# Side-chain edits to a minibinder against a cyclophilin-like domain

The starting design is a helical minibinder of 75 residues that lays its third helix across strands and loops of its target, a cyclophilin-like domain-containing protein from Pseudomonadota. All structures and outcomes here come from predictions of the interface, and none from measurement.

Target sequence: MKIRLTLGEQVIFASLEDTPSGRDFLSLLPMTLMLEDYNTTEKICDLPRHLSSDKAPKGYAPSAGDITYYAPWGNIAIFYRNFEYSSGLIKLGQIEDNLEGLALTGRIKMQVEAL

Starting design: MSEEELEEALKKVKEFFKRKAKEEGLESLITDKIIDKMVKELKEMVKKLGVDTVKEVKIQAGRQYHLYKKWLQSQ

From the binder's second helix, M45 and L49 rest on target P72. Early in the third helix, binder K55, E56, I59 and Q60 follow the target loop from F83 to S87. Binder R63 lies against target Y38 and Y70. Farther along, binder Q64, L67, Y68 and W71 gather around target W73, while binder H66 meets target Y38 and binder K70 pairs with target E36.

## Trial 1: Q60H

With Q60H, predicted affinity rises over the start. The glutamine, in the third helix, hydrogen bonds to target Y70 and the backbone of S87. Histidine also bonds to both residues and adds packing against Y70, which may explain the gain. Elsewhere, binder E56 loses some packing and binder R63 loses its salt bridge to target E42. Q60H is carried forward.

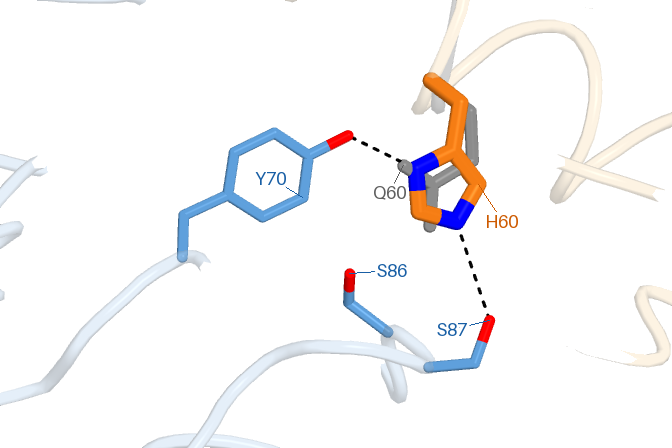
Q60H, with the old side chain in gray, the new one in orange and target Y70, S86 and S87 in blue. Throughout, dashed lines are the polar contacts of just the one model drawn; only those that persist from model to model count as bonds in the text.

## Trial 2: G50W

G50W sends computed binding far below that of the best design so far. The backbone of this loop position keeps its hydrogen bond to target K58, but the indole finds no partner. Binder L49 leaves target P72 and binder Q64 loses its bond to target W73, although binder R63 regains its bridge to target E42. The turn may need the small size or backbone freedom of glycine.

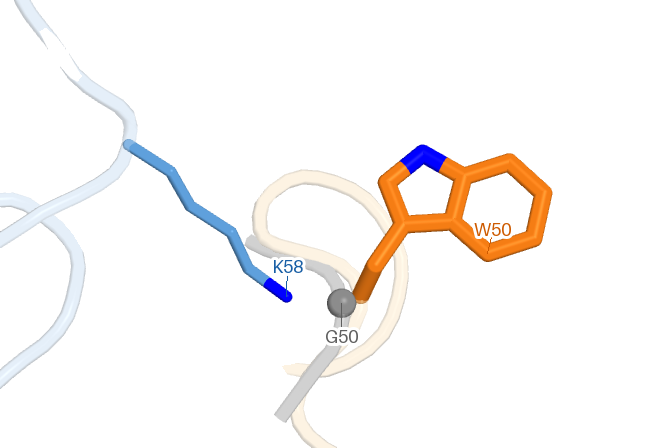
G50W beside target K58.

## Trial 3: L49Y+R63W+H66N+L67M

The modelled interface deteriorates sharply with L49Y+R63W+H66N+L67M. Binder Y49 keeps target P72 but exchanges S87 for A71 and G88. Binder W63 adds packing on target E42 and I44 while giving up arginine's hydrogen bond to S86. Binder N66 lacks histidine's bond to target E36, and binder M67 shifts from target Y70 to I44 and N75, still touching W73. Binder H60 also loses its bond to target S87. The new packing seems a poor substitute for the hydrogen bonds, though no edit can be blamed alone.

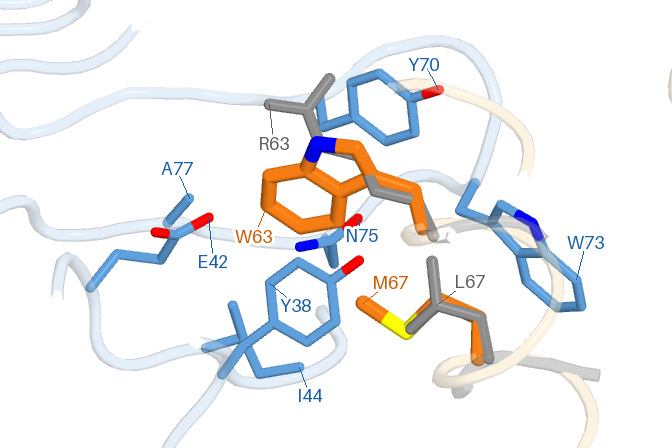
R63W and L67M among target Y38, E42, I44, Y70, W73 and N75.

## Trial 4: R63E

Predicted affinity falls steeply with R63E. In the middle of the third helix, arginine lies against target Y38 and Y70, hydrogen bonds to S86, and bonds to Y38 through its backbone. The glutamate variant cannot be placed reliably on the target. A shorter side chain probably cannot span these contacts, and its negative charge would sit near target E42.

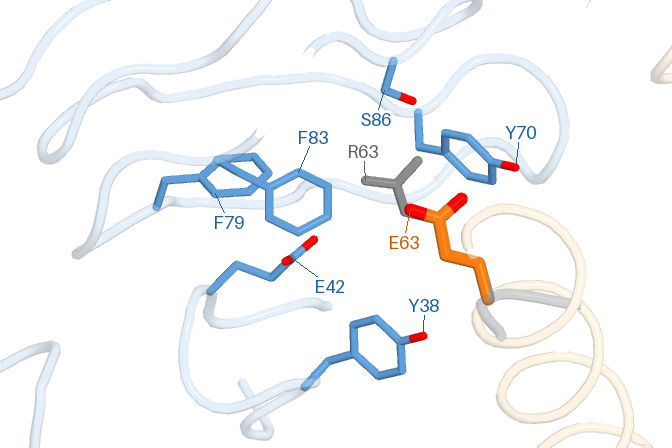
R63E laid onto the earlier design's pose, with target Y38, E42, Y70 and S86.

## Trial 5: L49T

L49T makes computed binding go down by a wide margin. Leucine rests on target P72 and S87, and with threonine the prediction settles on no dependable arrangement. Threonine is shorter, more polar and less suited to a helix, so it may weaken the second helix's nonpolar foothold on the proline.

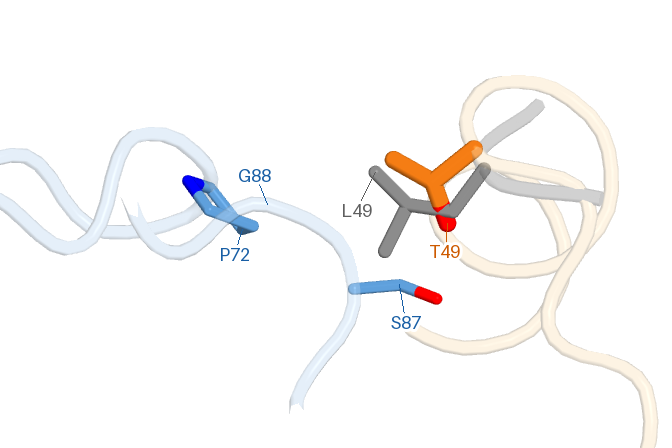
L49T near target P72, S87 and G88.

## Trial 6: Q64L

With Q64L, predicted affinity falls. Glutamine hydrogen bonds from the third helix to target W73, whereas leucine only leans against that residue. Although tryptophan is largely nonpolar, it can take part in hydrogen bonds, and here a polar partner appears to be worth more than added hydrophobic contact.

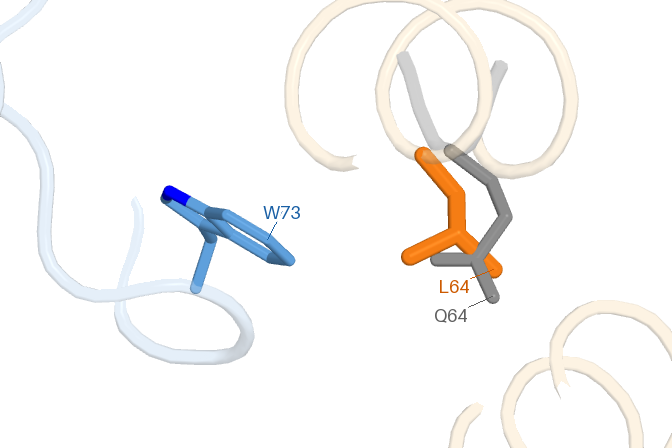
Q64L beside target W73.

## Trial 7: K70Y

K70Y causes a large deterioration in the modelled interface. Late in the third helix, lysine forms a salt bridge with target E36. The binder's new tyrosine still touches E36 but has no charge to offer it, and binder Q64 loses its bond to target W73. Binder R63 gains contacts with target E42 and F83, as does binder L67 with target I44, but these apparently cannot offset the polar losses.

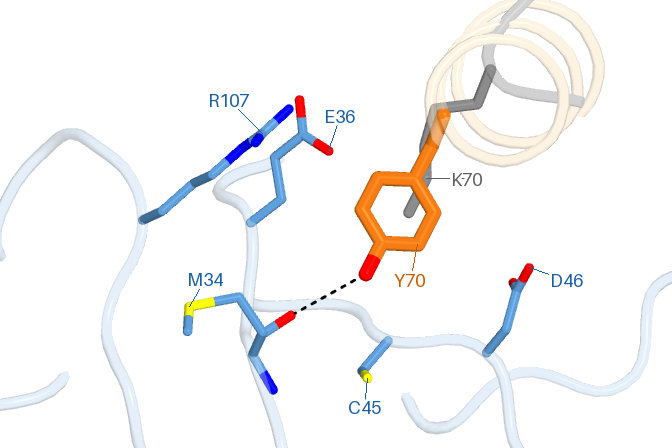
K70Y with target M34, E36, C45, D46 and R107.

## Trial 8: H66D

Computed binding goes down heavily with H66D. In the best design so far, this third-helix histidine sits against target Y38 and hydrogen bonds to E36. The variant has no trustworthy bound structure. A likely reason is that aspartate removes the ring and brings a negative charge close to the target's glutamate.

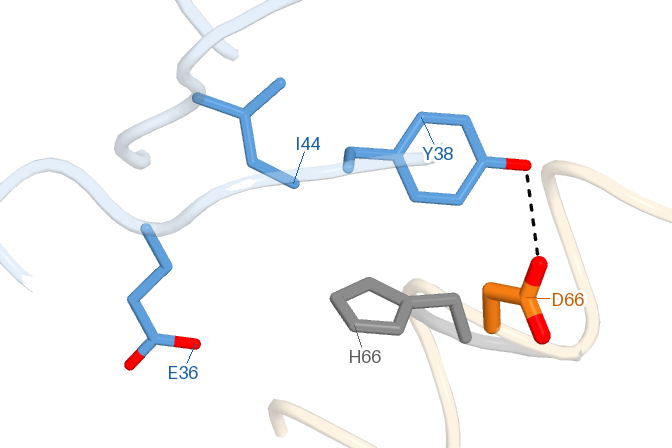
H66D near target E36, Y38 and I44.

## Trial 9: L67N

The modelled interface improves with L67N. Leucine touches target Y70 and W73, while asparagine keeps only W73. One helical turn away, binder K70 gives up its packing on target E36 and gains a salt bridge to target D46. A polar residue may suit this acidic neighborhood better, and the benefit may come through the lysine. L67N joins Q60H in the best design so far.

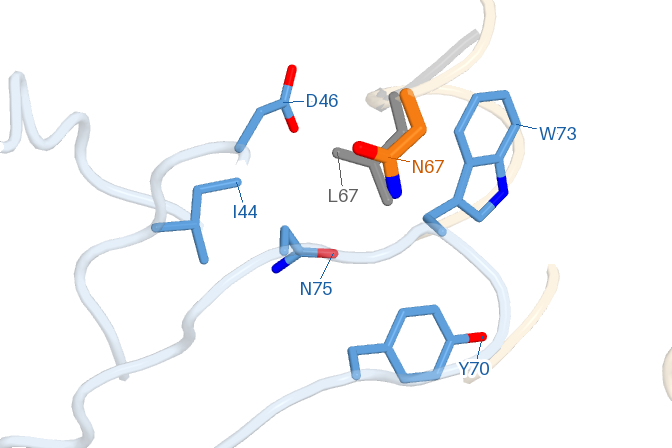
L67N among target I44, D46, Y70, W73 and N75.

## Trial 10: K48D+K55R+E56D+H60Q

Predicted affinity rises with K48D+K55R+E56D+H60Q. Binder position 48, in the second helix, has no lasting contact with the target before or after. Binder R55 keeps the salt bridge to target E84 and now lies against that residue too. The shorter binder D56 lets go of target Y85 but retains the hydrogen bonds to S87. H60Q restores the starting glutamine, which keeps the bond to target Y70 and trades ring packing for a bond to the backbone of S87.

A closer fit along this target loop could account for the gain, but the edits' shares cannot be separated, so this does not show that glutamine alone beats histidine. All four are carried forward.

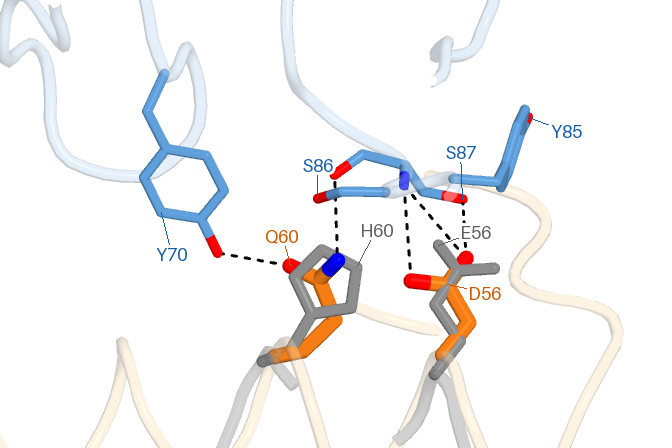
E56D and H60Q with target Y70, Y85, S86 and S87.

## Trial 11: R63Y

R63Y brings a steep fall in predicted affinity. In the best design so far, arginine contacts target L89 as well as Y38 and Y70, and still hydrogen bonds to S86. With tyrosine, the binder's placement becomes uncertain. An aromatic ring might seem a good match for the target's tyrosines, but it probably cannot reproduce arginine's flexible reach and charged tip.

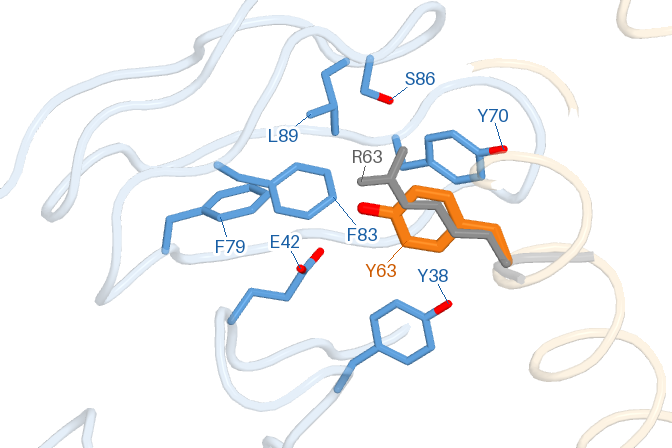
R63Y superimposed on the earlier design's pose, with target Y38, Y70, S86 and L89.

## Trial 12: V51F+R55E+I59A+R63K

Under V51F+R55E+I59A+R63K, the modelled interface deteriorates severely. No reliable complex emerges, so only the old contacts offer clues. V51F adds bulk at a loop position that only grazes target S87, and R55E sets an acid opposite target E84. I59A trims the side chain resting on target F83 and E84. R63K keeps the charge but loses the flat guanidinium group. Any of these could contribute, and lysine at binder position 63 cannot be judged separately.

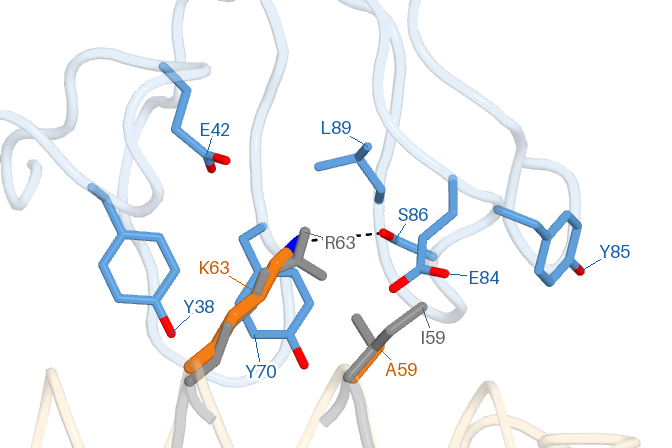
R63K and I59A with target Y38, E42, Y70, E84 and S86.

## Trial 13: R63M

Computed binding goes far down with R63M. The variant finds no convincing seat on the target. Methionine is flexible and resembles the nonpolar stem of arginine, but it is uncharged and a poor replacement in the hydrogen bond to target S86. This suggests that a nonpolar chain beside target Y38 and Y70 is not enough.

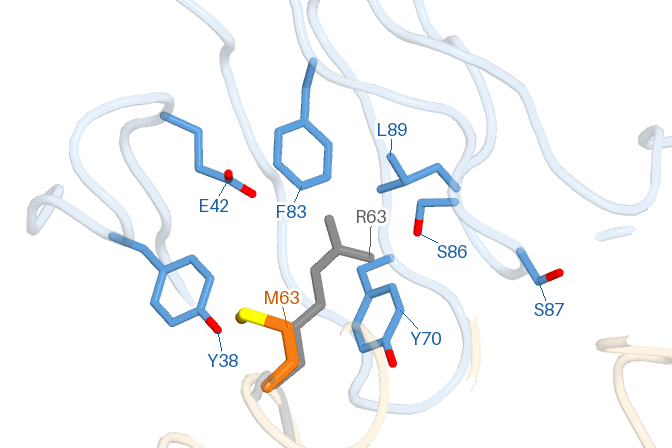
R63M laid onto the earlier design's pose, with target Y38, Y70, S86 and L89.

## Trial 14: L49S+V51Y+R63F+N67D

Predicted affinity falls greatly with L49S+V51Y+R63F+N67D, and the bound arrangement is left unresolved. L49S shrinks the side chain covering target P72, S87 and G88, while V51Y enlarges a nearby binder loop residue. R63F leaves no side-chain group to bond with target S86. N67D puts a negative charge beside target W73, possibly within range of D46. Each is a plausible cost, but their effects are mixed together.

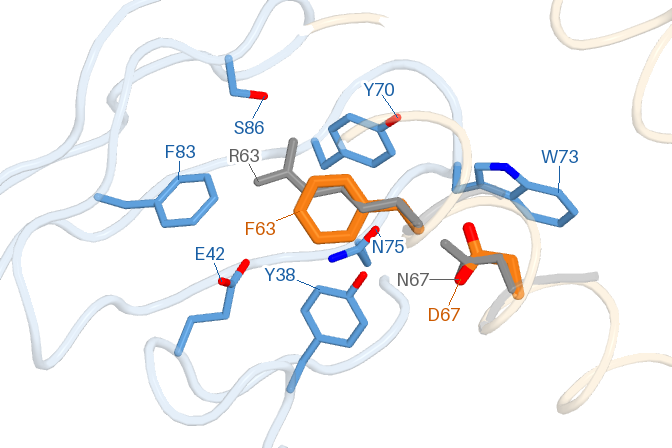
R63F and N67D superimposed on the earlier design's pose, with target Y38, Y70, W73, N75 and S86.

## Trial 15: R55M

With R55M, computed binding goes down. Near the start of the third helix, arginine lies along target E84 and forms a salt bridge with it. Methionine makes no persistent contact with the target, which suggests that charge is what holds a long side chain in place here.

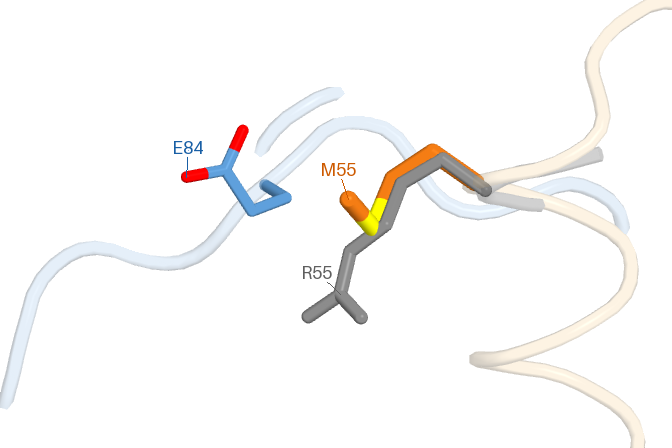
R55M beside target E84.

## Trial 16: R55K+D56H+I59S+R63L

The modelled interface deteriorates drastically with R55K+D56H+I59S+R63L. The complex is too uncertain for new contacts to be read. R55K restores a lysine that pairs with target E84 in earlier designs, so it seems the mildest change. D56H replaces the acid bonded to target S87, I59S removes nonpolar bulk from target F83, and R63L leaves a side chain unable to bond to target S86. The result agrees with the single edits of binder R63, without proving that R63L is responsible.

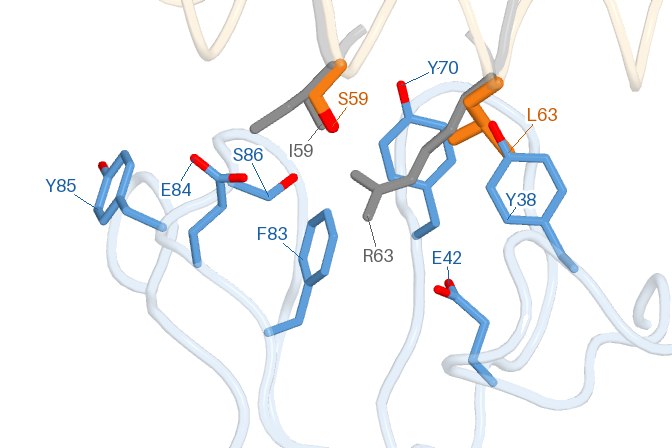
R63L and I59S laid onto the earlier design's pose, with target Y38, Y70, F83, E84 and S86.

## Trial 17: Y68F

Y68F makes predicted affinity fall sharply. This third-helix tyrosine rests against target W73, and phenylalanine keeps the ring, yet the variant cannot be positioned with confidence. The missing hydroxyl has no hydrogen bond to the target in the model, so the contacts do not explain the result.

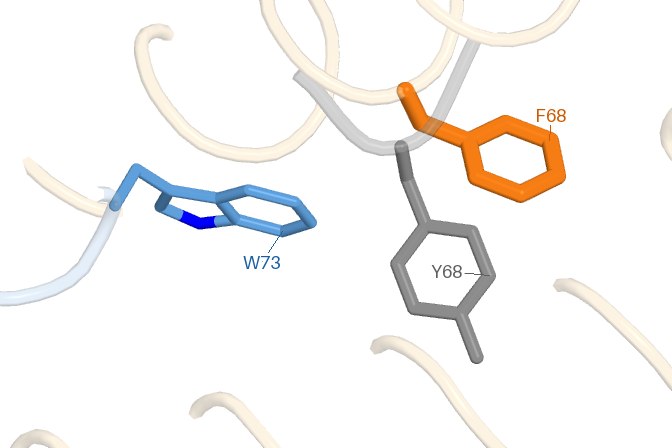
Y68F superimposed on the earlier design's pose, beside target W73.

## The final design: K48D+K55R+E56D+L67N

The best design overall is the one from trial 10. Its computed binding is far above that of the start, and its interface is predicted with confidence. It carries K48D+K55R+E56D+L67N, with binder position 60 back at glutamine.

Final sequence: MSEEELEEALKKVKEFFKRKAKEEGLESLITDKIIDKMVKELKEMVKDLGVDTVRDVKIQAGRQYHNYKKWLQSQ

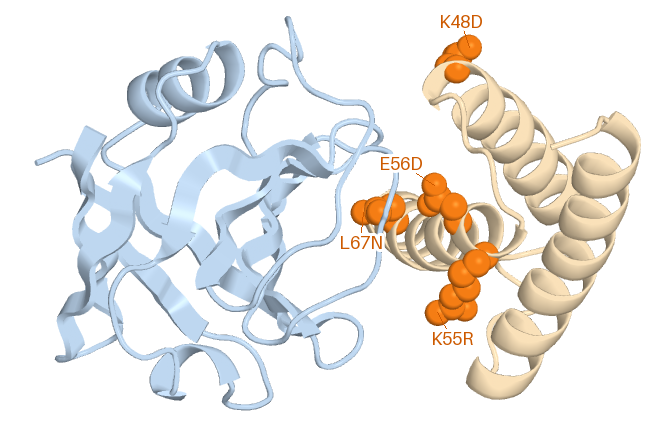
The whole final complex, with the target in pale blue, the binder in pale orange and the side chains that differ from the start as orange spheres.

## What this target wants from a binder

The predictions favor a helix that presents arginine at binder position 63, lying against target Y38, Y70 and L89 and bonding to S86. Glutamate, tyrosine and methionine each carry a large predicted cost there, as does every combination that replaces the arginine.

On either side, the models favor positive charges facing the target's acids: arginine or lysine at binder position 55 for target E84, and lysine at binder position 70 for target E36 and D46. They also favor polar partners, with an acid at binder position 56 for target S87, glutamine or histidine at binder position 60 for target Y70 and S87, and glutamine at binder position 64 for target W73. Beside that tryptophan, binder N67 is preferred to leucine and binder Y68 to phenylalanine. Binder L49 supplies nonpolar contact with target P72, and binder H66 sets a ring against target Y38. Binder I59 covers target F83, though it is never varied alone.

The predictions argue against acids at binder positions 63 and 66, a small polar residue at 49, a bulky one in place of the glycine at 50, and trading the charged or polar groups at 55, 64 and 70 for hydrophobic bulk.